# Designing an Antibody Fv Against Glutaredoxin: A Worked Example

The target is a glutaredoxin from *Halothiobacillus*.

Target sequence: MSEQTGSSSDTSSDVPIVEVYLSAFCPYCHFAKRLLKEQGLEFSTISVDFHSDRRAEMEQRSGRETVPQIFIGQTHVGGYDDLSALVSSGKLPALLEKERTRPHIQPNVQPDVHE

Starting design, an antibody Fv: VH: QVQLQQSGAELVKPGASVKLSCKASGYTSTSPSFYWVKQRPGQGLEWIGEINHRNGNTNFNEKFKSKATLTVDKSSSTAYMQLSSLTSEDSAVYYCTREYGSGYWGQGTLVTVSA VL: DIQMTQSPASLSVSVGETVTITCRASENIDNALAWYQQKQGKSPQLLVYAASKLLDGVPSRFSGSGSGTQYSLKINSLQSEDFGSYYCQHSVLRPETFGGGTKLEIK

This is the structural model for those sequences.
Amino acid sequence: MSEQTGSSSDTSSDVPIVEVYLSAFCPYCHFAKRLLKEQGLEFSTISVDFHSDRRAEMEQRSGRETVPQIFIGQTHVGGYDDLSALVSSGKLPALLEKERTRPHIQPNVQPDVHE
Amino acid sequence: QVQLQQSGAELVKPGASVKLSCKASGYTSTSPSFYWVKQRPGQGLEWIGEINHRNGNTNFNEKFKSKATLTVDKSSSTAYMQLSSLTSEDSAVYYCTREYGSGYWGQGTLVTVSA
Amino acid sequence: DIQMTQSPASLSVSVGETVTITCRASENIDNALAWYQQKQGKSPQLLVYAASKLLDGVPSRFSGSGSGTQYSLKINSLQSEDFGSYYCQHSVLRPETFGGGTKLEIK
Repeated sequence: MSEQTGSSSDTSSDVPIVEVYLSAFCPYCHFAKRLLKEQGLEFSTISVDFHSDRRAEMEQRSGRETVPQIFIGQTHVGGYDDLSALVSSGKLPALLEKERTRPHIQPNVQPDVHE
Repeated sequence: QVQLQQSGAELVKPGASVKLSCKASGYTSTSPSFYWVKQRPGQGLEWIGEINHRNGNTNFNEKFKSKATLTVDKSSSTAYMQLSSLTSEDSAVYYCTREYGSGYWGQGTLVTVSA
Repeated sequence: DIQMTQSPASLSVSVGETVTITCRASENIDNALAWYQQKQGKSPQLLVYAASKLLDGVPSRFSGSGSGTQYSLKINSLQSEDFGSYYCQHSVLRPETFGGGTKLEIK
């Protein structure tokens, strides 16, 4: 594994940052990760387990108290059901293109794991 | 702390129906769903199904799809499971849970099907 | 559906022994595996989540390991309060099936 988000020099700007707030106790979180992998998307995870600051950030960014919460670039996609609907409607590619051209914004807390 | 309080034991006749309840109280769970699990005397745990309390969507283990009906009253944070056409095979303890961890299992409801 | 094959089904052991319980999934579950302890007459209680993470308050003599399709729960230096039944469960898709259970009995 030679690079943080893809190839060493020229691929990170082609795909927007994908972030998933999640819990290890949540089956829907595993469903969401599996669906993202099936779409060929890399993503970072932010575990809310035992981290009140990360839970507060998720709630502030999403307006929701449940996991998972998925962000593609600056767009709040929602939870697993929302991601599933985005994929099945065929609208994911358009969202990825929209977010590819927007400024990168990092969350207040560092992601746990890039997958 | 989230607590799950299940309804009391049921003694019912073959062919009847029974409706079990599971009331969540305490701070809001991060799981969008209630889950139901069956355990026959001396046997293992069987996943019955789930209901997403946000949108009412259900998913079932195929074994239980014609046996169990799941509903939720969002205003009272109470999930219900109706078991129909009862036979002796339905005699079991039925658990509800929201997050599987952190002690969020209900105490169980014993259902006894007896002539 | 993902099948969870748990072994052994039962085990008679003495206090102080080390035991290993295994679960095999019929397909990759990517560490989305939990281990539960159930004492007689009680609800199941979580011990291990994400295959290897110990819930706060669970004694360090418990450990989970594995990846892919093969997972284990190990109990070092068994204590009298550890007897009961143990179950694994995956959470990668529905139904979120359990293993068949392992009854751990005092020899």

All structures and outcomes here were computed, not measured: each effect was found by comparing how a structure prediction model scored the interfaces. The prefixes H: and L: mark the binder's heavy and light chains, residues without a prefix belong to the target, and numbering is sequential along each chain.

## 1. L:L55H

This round made one substitution in CDR-L2, L:L55H, and predicted binding was unchanged. In the starting design L:L55 packed against F25 of the target. The histidine packed against the neighboring F50 instead. One aromatic contact was exchanged for another, which may be why little changed, since a histidine ring can also lie against a phenylalanine. The starting design remained the best design so far.

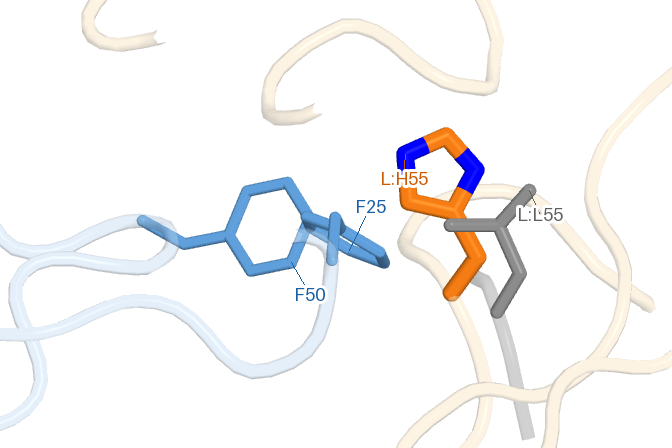
Close-up of L:L55H with target residues F25 and F50; the old side chain is gray, the new one orange and the target's residues blue. Only one of the repeated predictions is pictured each time, with dashes for its possible hydrogen bonds; some don't hold up in repeat predictions, and the text doesn't count them.

## 2. H:E99S/L:N28G/L:L93P

This round combined H:E99S in CDR-H3, L:N28G in CDR-L1 and L:L93P in CDR-L3. The set was predicted to bind far worse. Before the change all three positions made only light contact: H:E99 with F25, L:N28 with R34, and L:L93 with F31 and R34. The model could not place the variant on the target with confidence, so there were no new contacts to read. Proline and glycine both alter how a loop can bend, which may have played a part, but the round could not say which substitution did the harm. The starting design was kept.

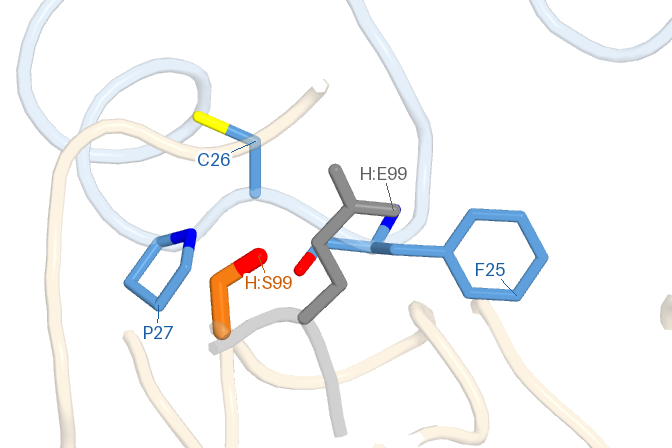
Close-up of H:E99S near target residues F25, C26 and P27, with the variant laid onto the earlier design's pose.

## 3. H:S33T/L:S91L/L:V92R

Here H:S33T in CDR-H1 was joined by two CDR-L3 substitutions, L:S91L and L:V92R. Predicted affinity fell sharply. H:S33 had made a hydrogen bond to Y28, L:S91 had packed on P27, and L:V92 had lain lightly against H30, F31 and R34. With the substitutions, no trustworthy placement on the target emerged. One plausible contributor is charge, because L:V92R brought a positive side chain toward the target's own R34. The three changes were not tested apart, so the blame stays shared, and the starting design went forward again.

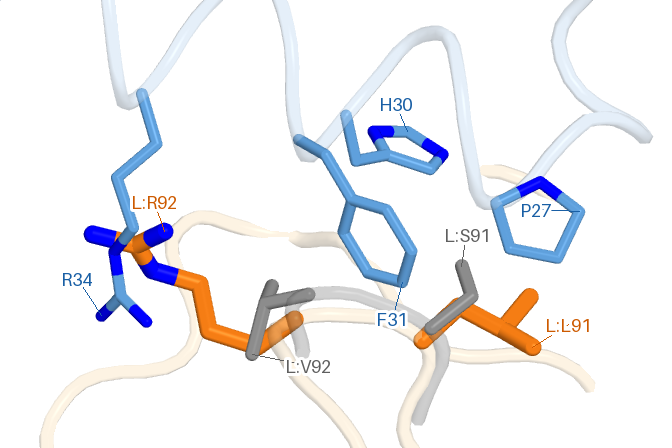
Close-up of L:S91L and L:V92R near target residues P27, H30, F31 and R34, with the variant laid onto the earlier design's pose.

## 4. H:T28H/L:D30W

This round paired H:T28H in CDR-H1 with L:D30W in CDR-L1, and the pair was predicted to bind worse. H:T28 had packed on E65, while L:D30 had formed a salt bridge with K37. The model gave no reliable pose for the variant. Tryptophan carries no charge and cannot replace an aspartate's salt bridge to a lysine, which may explain part of the loss, though H:T28H could have contributed too. The starting design was still the best design so far.

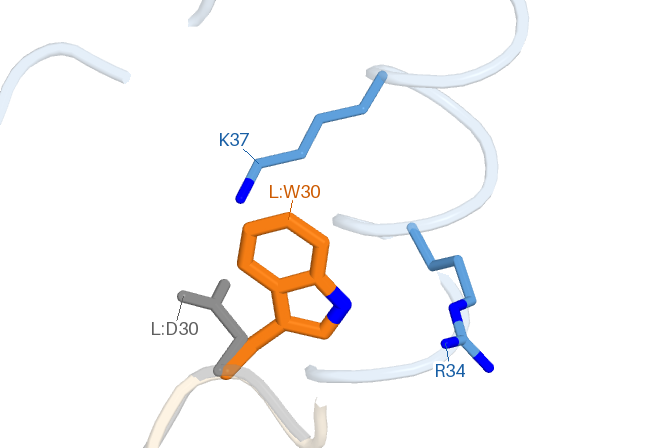
Close-up of L:D30W near target residues R34 and K37, with the variant laid onto the earlier design's pose.

## 5. H:S31N

A single CDR-H1 substitution, H:S31N, was neither favored nor disfavored by the calculation. H:S31 had brushed against T66, and the asparagine brushed against R55 instead. Elsewhere, H:Y100 in CDR-H3 gained a hydrogen bond to R55. Both serine and asparagine are polar and uncharged, and neither made more than a slight contact here, which fits the flat result. The extra bond from H:Y100 did not show up as a predicted gain, and the substitution was not carried forward.

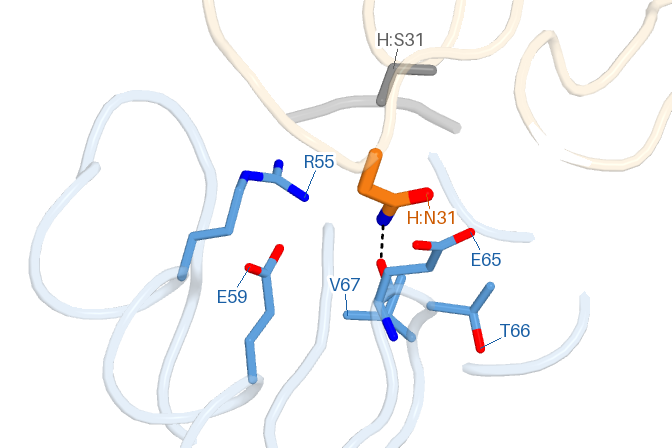
Close-up of H:S31N with target residues R55, E59, E65, T66 and V67, with the old binder laid onto the new pose.

## 6. H:E99L

This round returned to CDR-H3 with H:E99L alone, and predicted binding was about the same. The glutamate had only grazed F25, and so did the leucine. An oily side chain might be expected to suit a phenylalanine better than an acid does, but the contact stayed slight, which probably left little to gain. The starting design was retained.

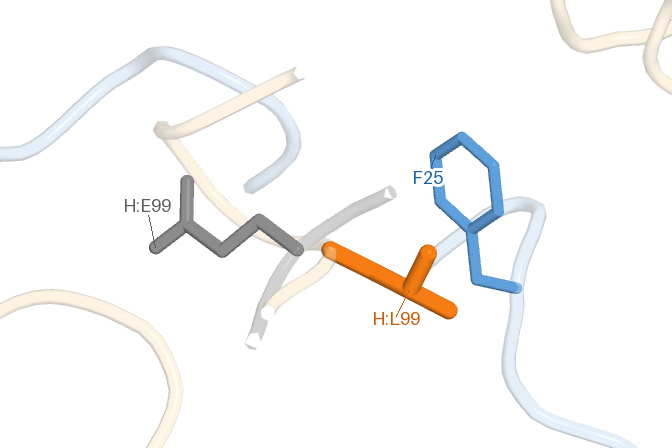
Close-up of H:E99L with target residue F25, with the old binder laid onto the new pose.

## 7. H:T30W/L:Y49L/L:L55M

Three substitutions were made together: H:T30W in CDR-H1, L:Y49L in the light-chain framework and L:L55M in CDR-L2. They were strongly disfavored by the calculation. H:T30 had shared a hydrogen bond with V67, backbone to backbone. L:Y49 had packed on A24 and F25, and L:L55 on F25. The variant could not be docked with any confidence. L:Y49L removed an aromatic ring that had faced F25, a possible cause, but the bulky tryptophan at H:30 is a suspect as well. The starting design stayed in place.

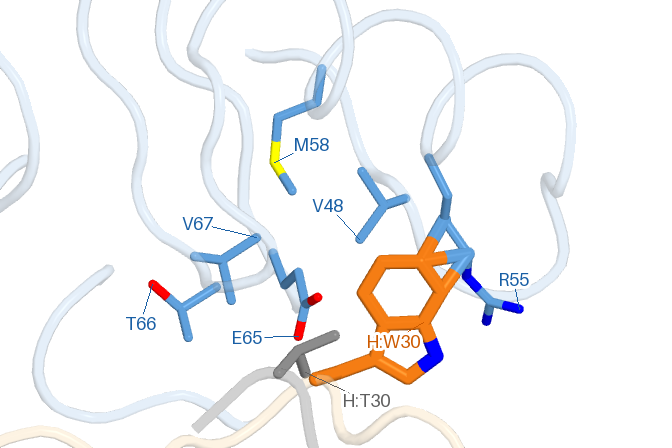
Close-up of H:T30W near target residues V48, R55, M58, E65, T66 and V67.

## 8. H:S102G/L:R94Y

This round joined H:S102G in CDR-H3 to L:R94Y in CDR-L3, and the pair was predicted to bind far better. H:S102 had lightly touched F25, and the glycine made no lasting contact. L:R94 had made a hydrogen bond to Y28 and packed on F31, whereas the tyrosine packed on P27 and Y28. Two further contacts appeared: H:P32 on T66, and L:Y49 on D49. A tyrosine ring suits a surface formed by a proline and another tyrosine, so L:R94Y is the likelier source of the gain, although the two were never separated. Both substitutions were carried forward in the new best design so far.

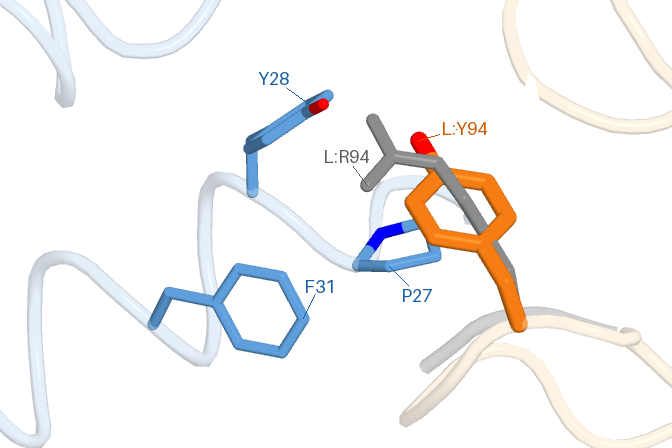
Close-up of L:R94Y with target residues P27, Y28 and F31, with the old binder laid onto the new pose.

## 9. L:E96K

The next substitution, L:E96K in CDR-L3, was made alone, and predicted binding improved. L:E96 had packed on P27. The lysine kept that packing and added a hydrogen bond to the backbone of F25. On the heavy chain, H:R54 gained a salt bridge with E65, while H:Y100 gave up its packing on F25 and made a hydrogen bond to R55. The added bond at L:96, made without losing the proline contact, is a reasonable explanation, with the heavy-chain changes perhaps helping. L:E96K joined the best design so far.

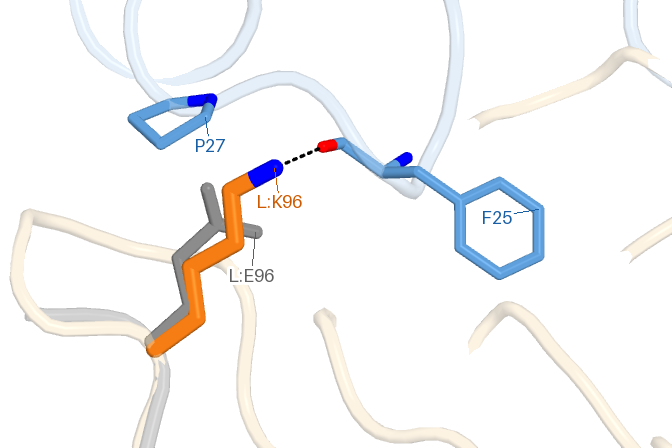
Close-up of L:E96K with target residues F25 and P27.

## 10. H:N52F/H:G103A/L:L93N

This round combined H:N52F in CDR-H2, H:G103A in CDR-H3 and L:L93N in CDR-L3. Predicted affinity rose. In the design being modified, H:N52 had no steady contact with the target; the phenylalanine packed on Y28. H:G103 had likewise made none, and its alanine only skimmed F50. At L:93, leucine and asparagine both packed on F31. The new aromatic contact between H:F52 and Y28 is the clearest change and may account for much of the gain, but no variant isolated it. All three substitutions were carried forward.

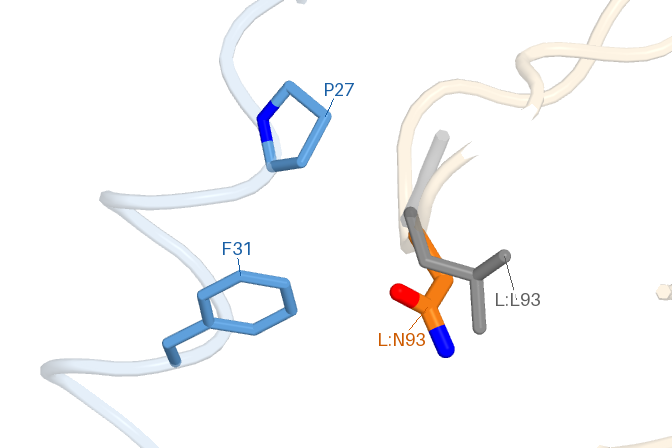
Close-up of L:L93N with target residues P27 and F31.

## 11. L:Y49D

This round changed the framework position L:49 on its own, with L:Y49D, and the result was predicted to bind far worse. L:Y49 had packed on F25, D49 and F50. With aspartate there, the model no longer settled on a dependable pose. The substitution replaced a large ring with a small acid, next to two phenylalanines and the target's own acidic D49, a poor match in both size and charge. The previous design remained the best design so far.

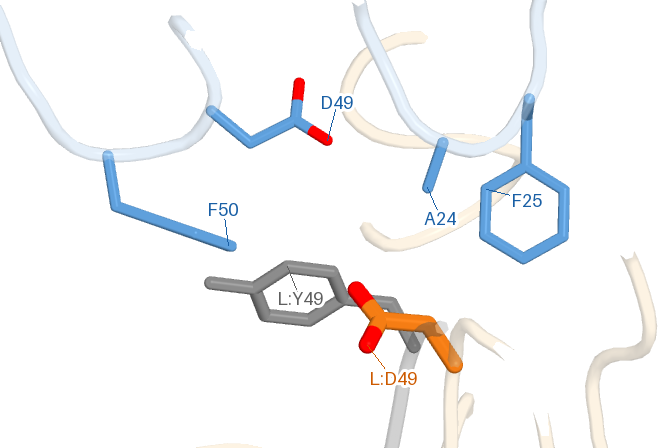
Close-up of L:Y49D near target residues A24, F25, D49 and F50.

## 12. L:Y94L/L:K96E

Two CDR-L3 positions were changed together, L:Y94L and L:K96E, and predicted binding was greatly reduced. L:L94 still packed on P27 and Y28, as the tyrosine had. L:E96 still packed on P27 but lost the lysine's hydrogen bond to the backbone of F25. Elsewhere, L:D30 lost its salt bridge with K33 and L:L46 its packing on F50, while H:Y100 gained packing on F25 and L:S91 a hydrogen bond to the backbone of A24. The lost polar contacts probably mattered, but the share due to each substitution is unknown. Neither was kept.

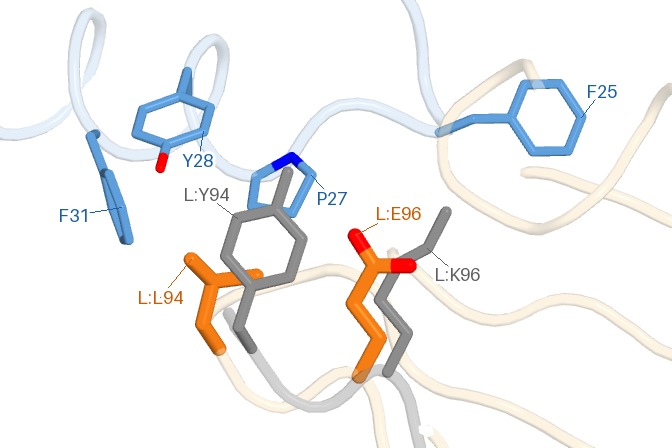
Close-up of L:Y94L and L:K96E with target residues F25, P27, Y28 and F31.

## 13. H:S31G/H:H53P/H:E99N

This round put three heavy-chain substitutions together: H:S31G in CDR-H1, H:H53P in CDR-H2 and H:E99N in CDR-H3. Predicted binding held level. H:S31 had made no steady contact, and the glycine's backbone formed a hydrogen bond to E65. Position H:53 was without steady contact before and after. H:E99 had packed on F25, which the asparagine merely touched. New hydrogen bonds also ran from H:S29 to E59, from the backbone of H:T30 to E65, and from H:N59 to Y28. Why so many added bonds brought no predicted gain is not clear from the contacts. The best design so far did not change.

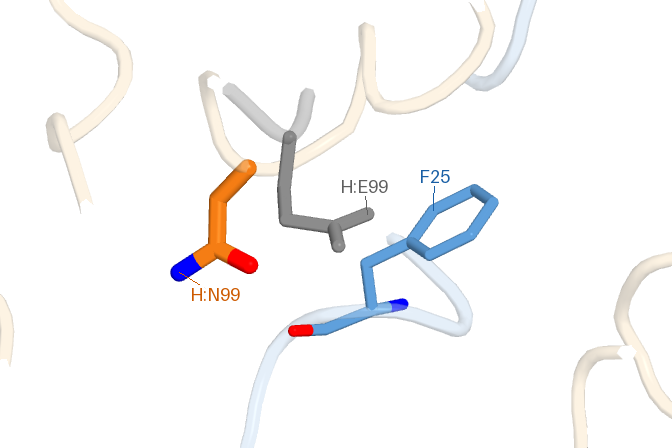
Close-up of H:E99N with target residue F25.

## 14. H:E99D

H:E99D, tested alone, left predicted affinity about where it was. H:E99 had packed on F25, and the aspartate made only a faint contact there. H:Y100 also lost its packing on V48. Aspartate keeps the negative charge but is shorter, which may explain the weaker touch. That this cost nothing in the prediction suggests the contact at H:99 was not critical. The substitution was not adopted.

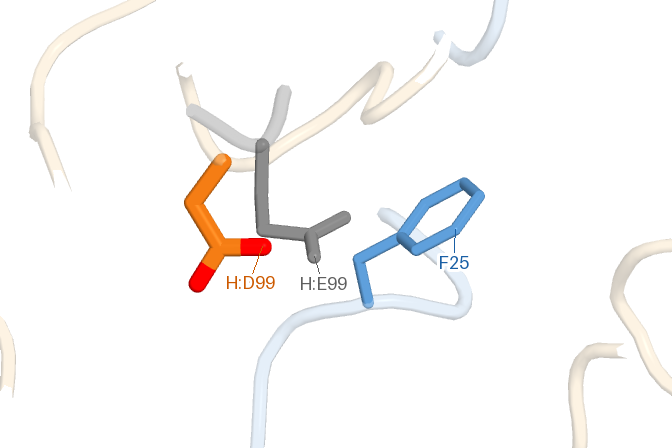
Close-up of H:E99D with target residue F25.

## 15. H:S31G

H:S31G, seen earlier as one of three, was now made by itself, and the calculation showed no real difference. Neither the serine nor the glycine held a steady contact with the target, and the backbone hydrogen bond to E65 seen in the combined variant did not appear. With no contact gained or lost at this position, a flat outcome is unsurprising. The best design so far stood.

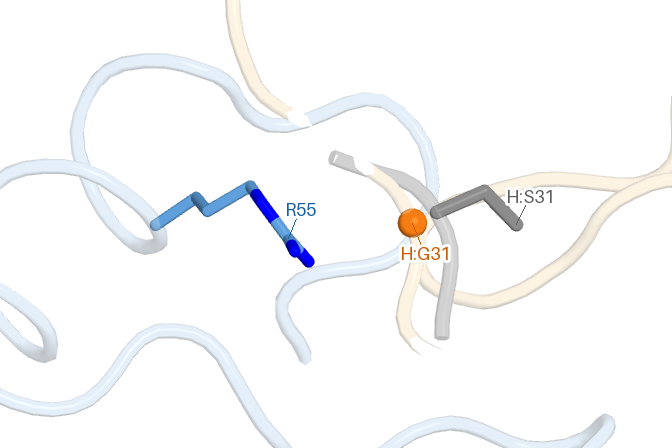
Close-up of H:S31G with target residue R55.

## 16. H:H53P

The other CDR-H2 substitution from that set, H:H53P, was also made alone, and it too was predicted to bind about equally well. Histidine and proline alike lacked steady contact with the target. H:Y100 lost its packing on V48, as it had with H:E99D, again without a predicted penalty. Position H:53 probably lies too far from the target for its side chain to matter much. The substitution was not carried forward.

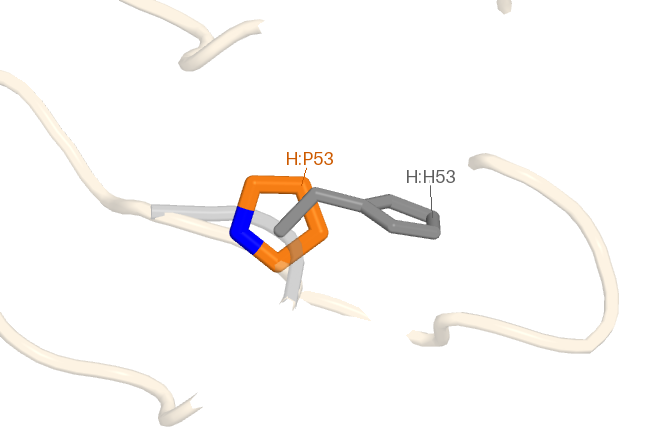
Close-up of H:H53P, where no target residue is close enough to be drawn.

## The final design and what this target wants

The overall best was the design from round 10, which carries H:N52F, H:S102G, H:G103A, L:L93N, L:R94Y and L:E96K. It was predicted to bind far better than the starting design.

Final design: VH: QVQLQQSGAELVKPGASVKLSCKASGYTSTSPSFYWVKQRPGQGLEWIGEIFHRNGNTNFNEKFKSKATLTVDKSSSTAYMQLSSLTSEDSAVYYCTREYGGAYWGQGTLVTVSA VL: DIQMTQSPASLSVSVGETVTITCRASENIDNALAWYQQKQGKSPQLLVYAASKLLDGVPSRFSGSGSGTQYSLKINSLQSEDFGSYYCQHSVNYPKTFGGGTKLEIK

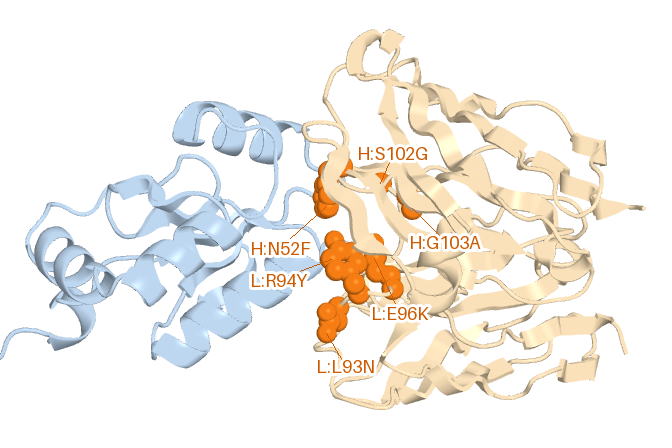
The whole final complex, with the target pale blue, the binder pale orange and the side chains that differ from the start shown as orange spheres.

The predictions favor a light chain that covers the target's stretch from F25 to F31 with aromatic and well-placed polar side chains. At L:49 they favor tyrosine, which packs on F25, D49 and F50. Aspartate there was strongly disfavored on its own, and leucine appeared only in a set that failed. At L:94 tyrosine looks better than arginine against P27 and Y28, though every test there came with a second substitution. At L:96 lysine is the best supported choice: made alone, it improved on glutamate, packing on P27 and bonding to the backbone of F25.

An acid at L:30 suits the target's lysines, K33 in the final design and K37 in the first. Its replacement by tryptophan came with a loss, but alongside another change. At L:93, leucine and asparagine both packed on F31, while proline was tried only in a failed set.

On the heavy chain, an aromatic residue at H:52 probably helps by packing on Y28. H:R54, paired with E65, and H:Y100, packed on V48, R55 and V67, were never varied, so their importance is inferred from contacts alone. Positions H:31 and H:53 tolerated every substitution tried. So did H:99, except for a serine tested within a failed set. L:55 accepted histidine.

What the predictions advise against is an acid at L:49, beside F25, F50 and D49. More tentatively, they caution against adding positive charge near R34 and against giving up the lysine at L:96 and the tyrosine at L:94 together.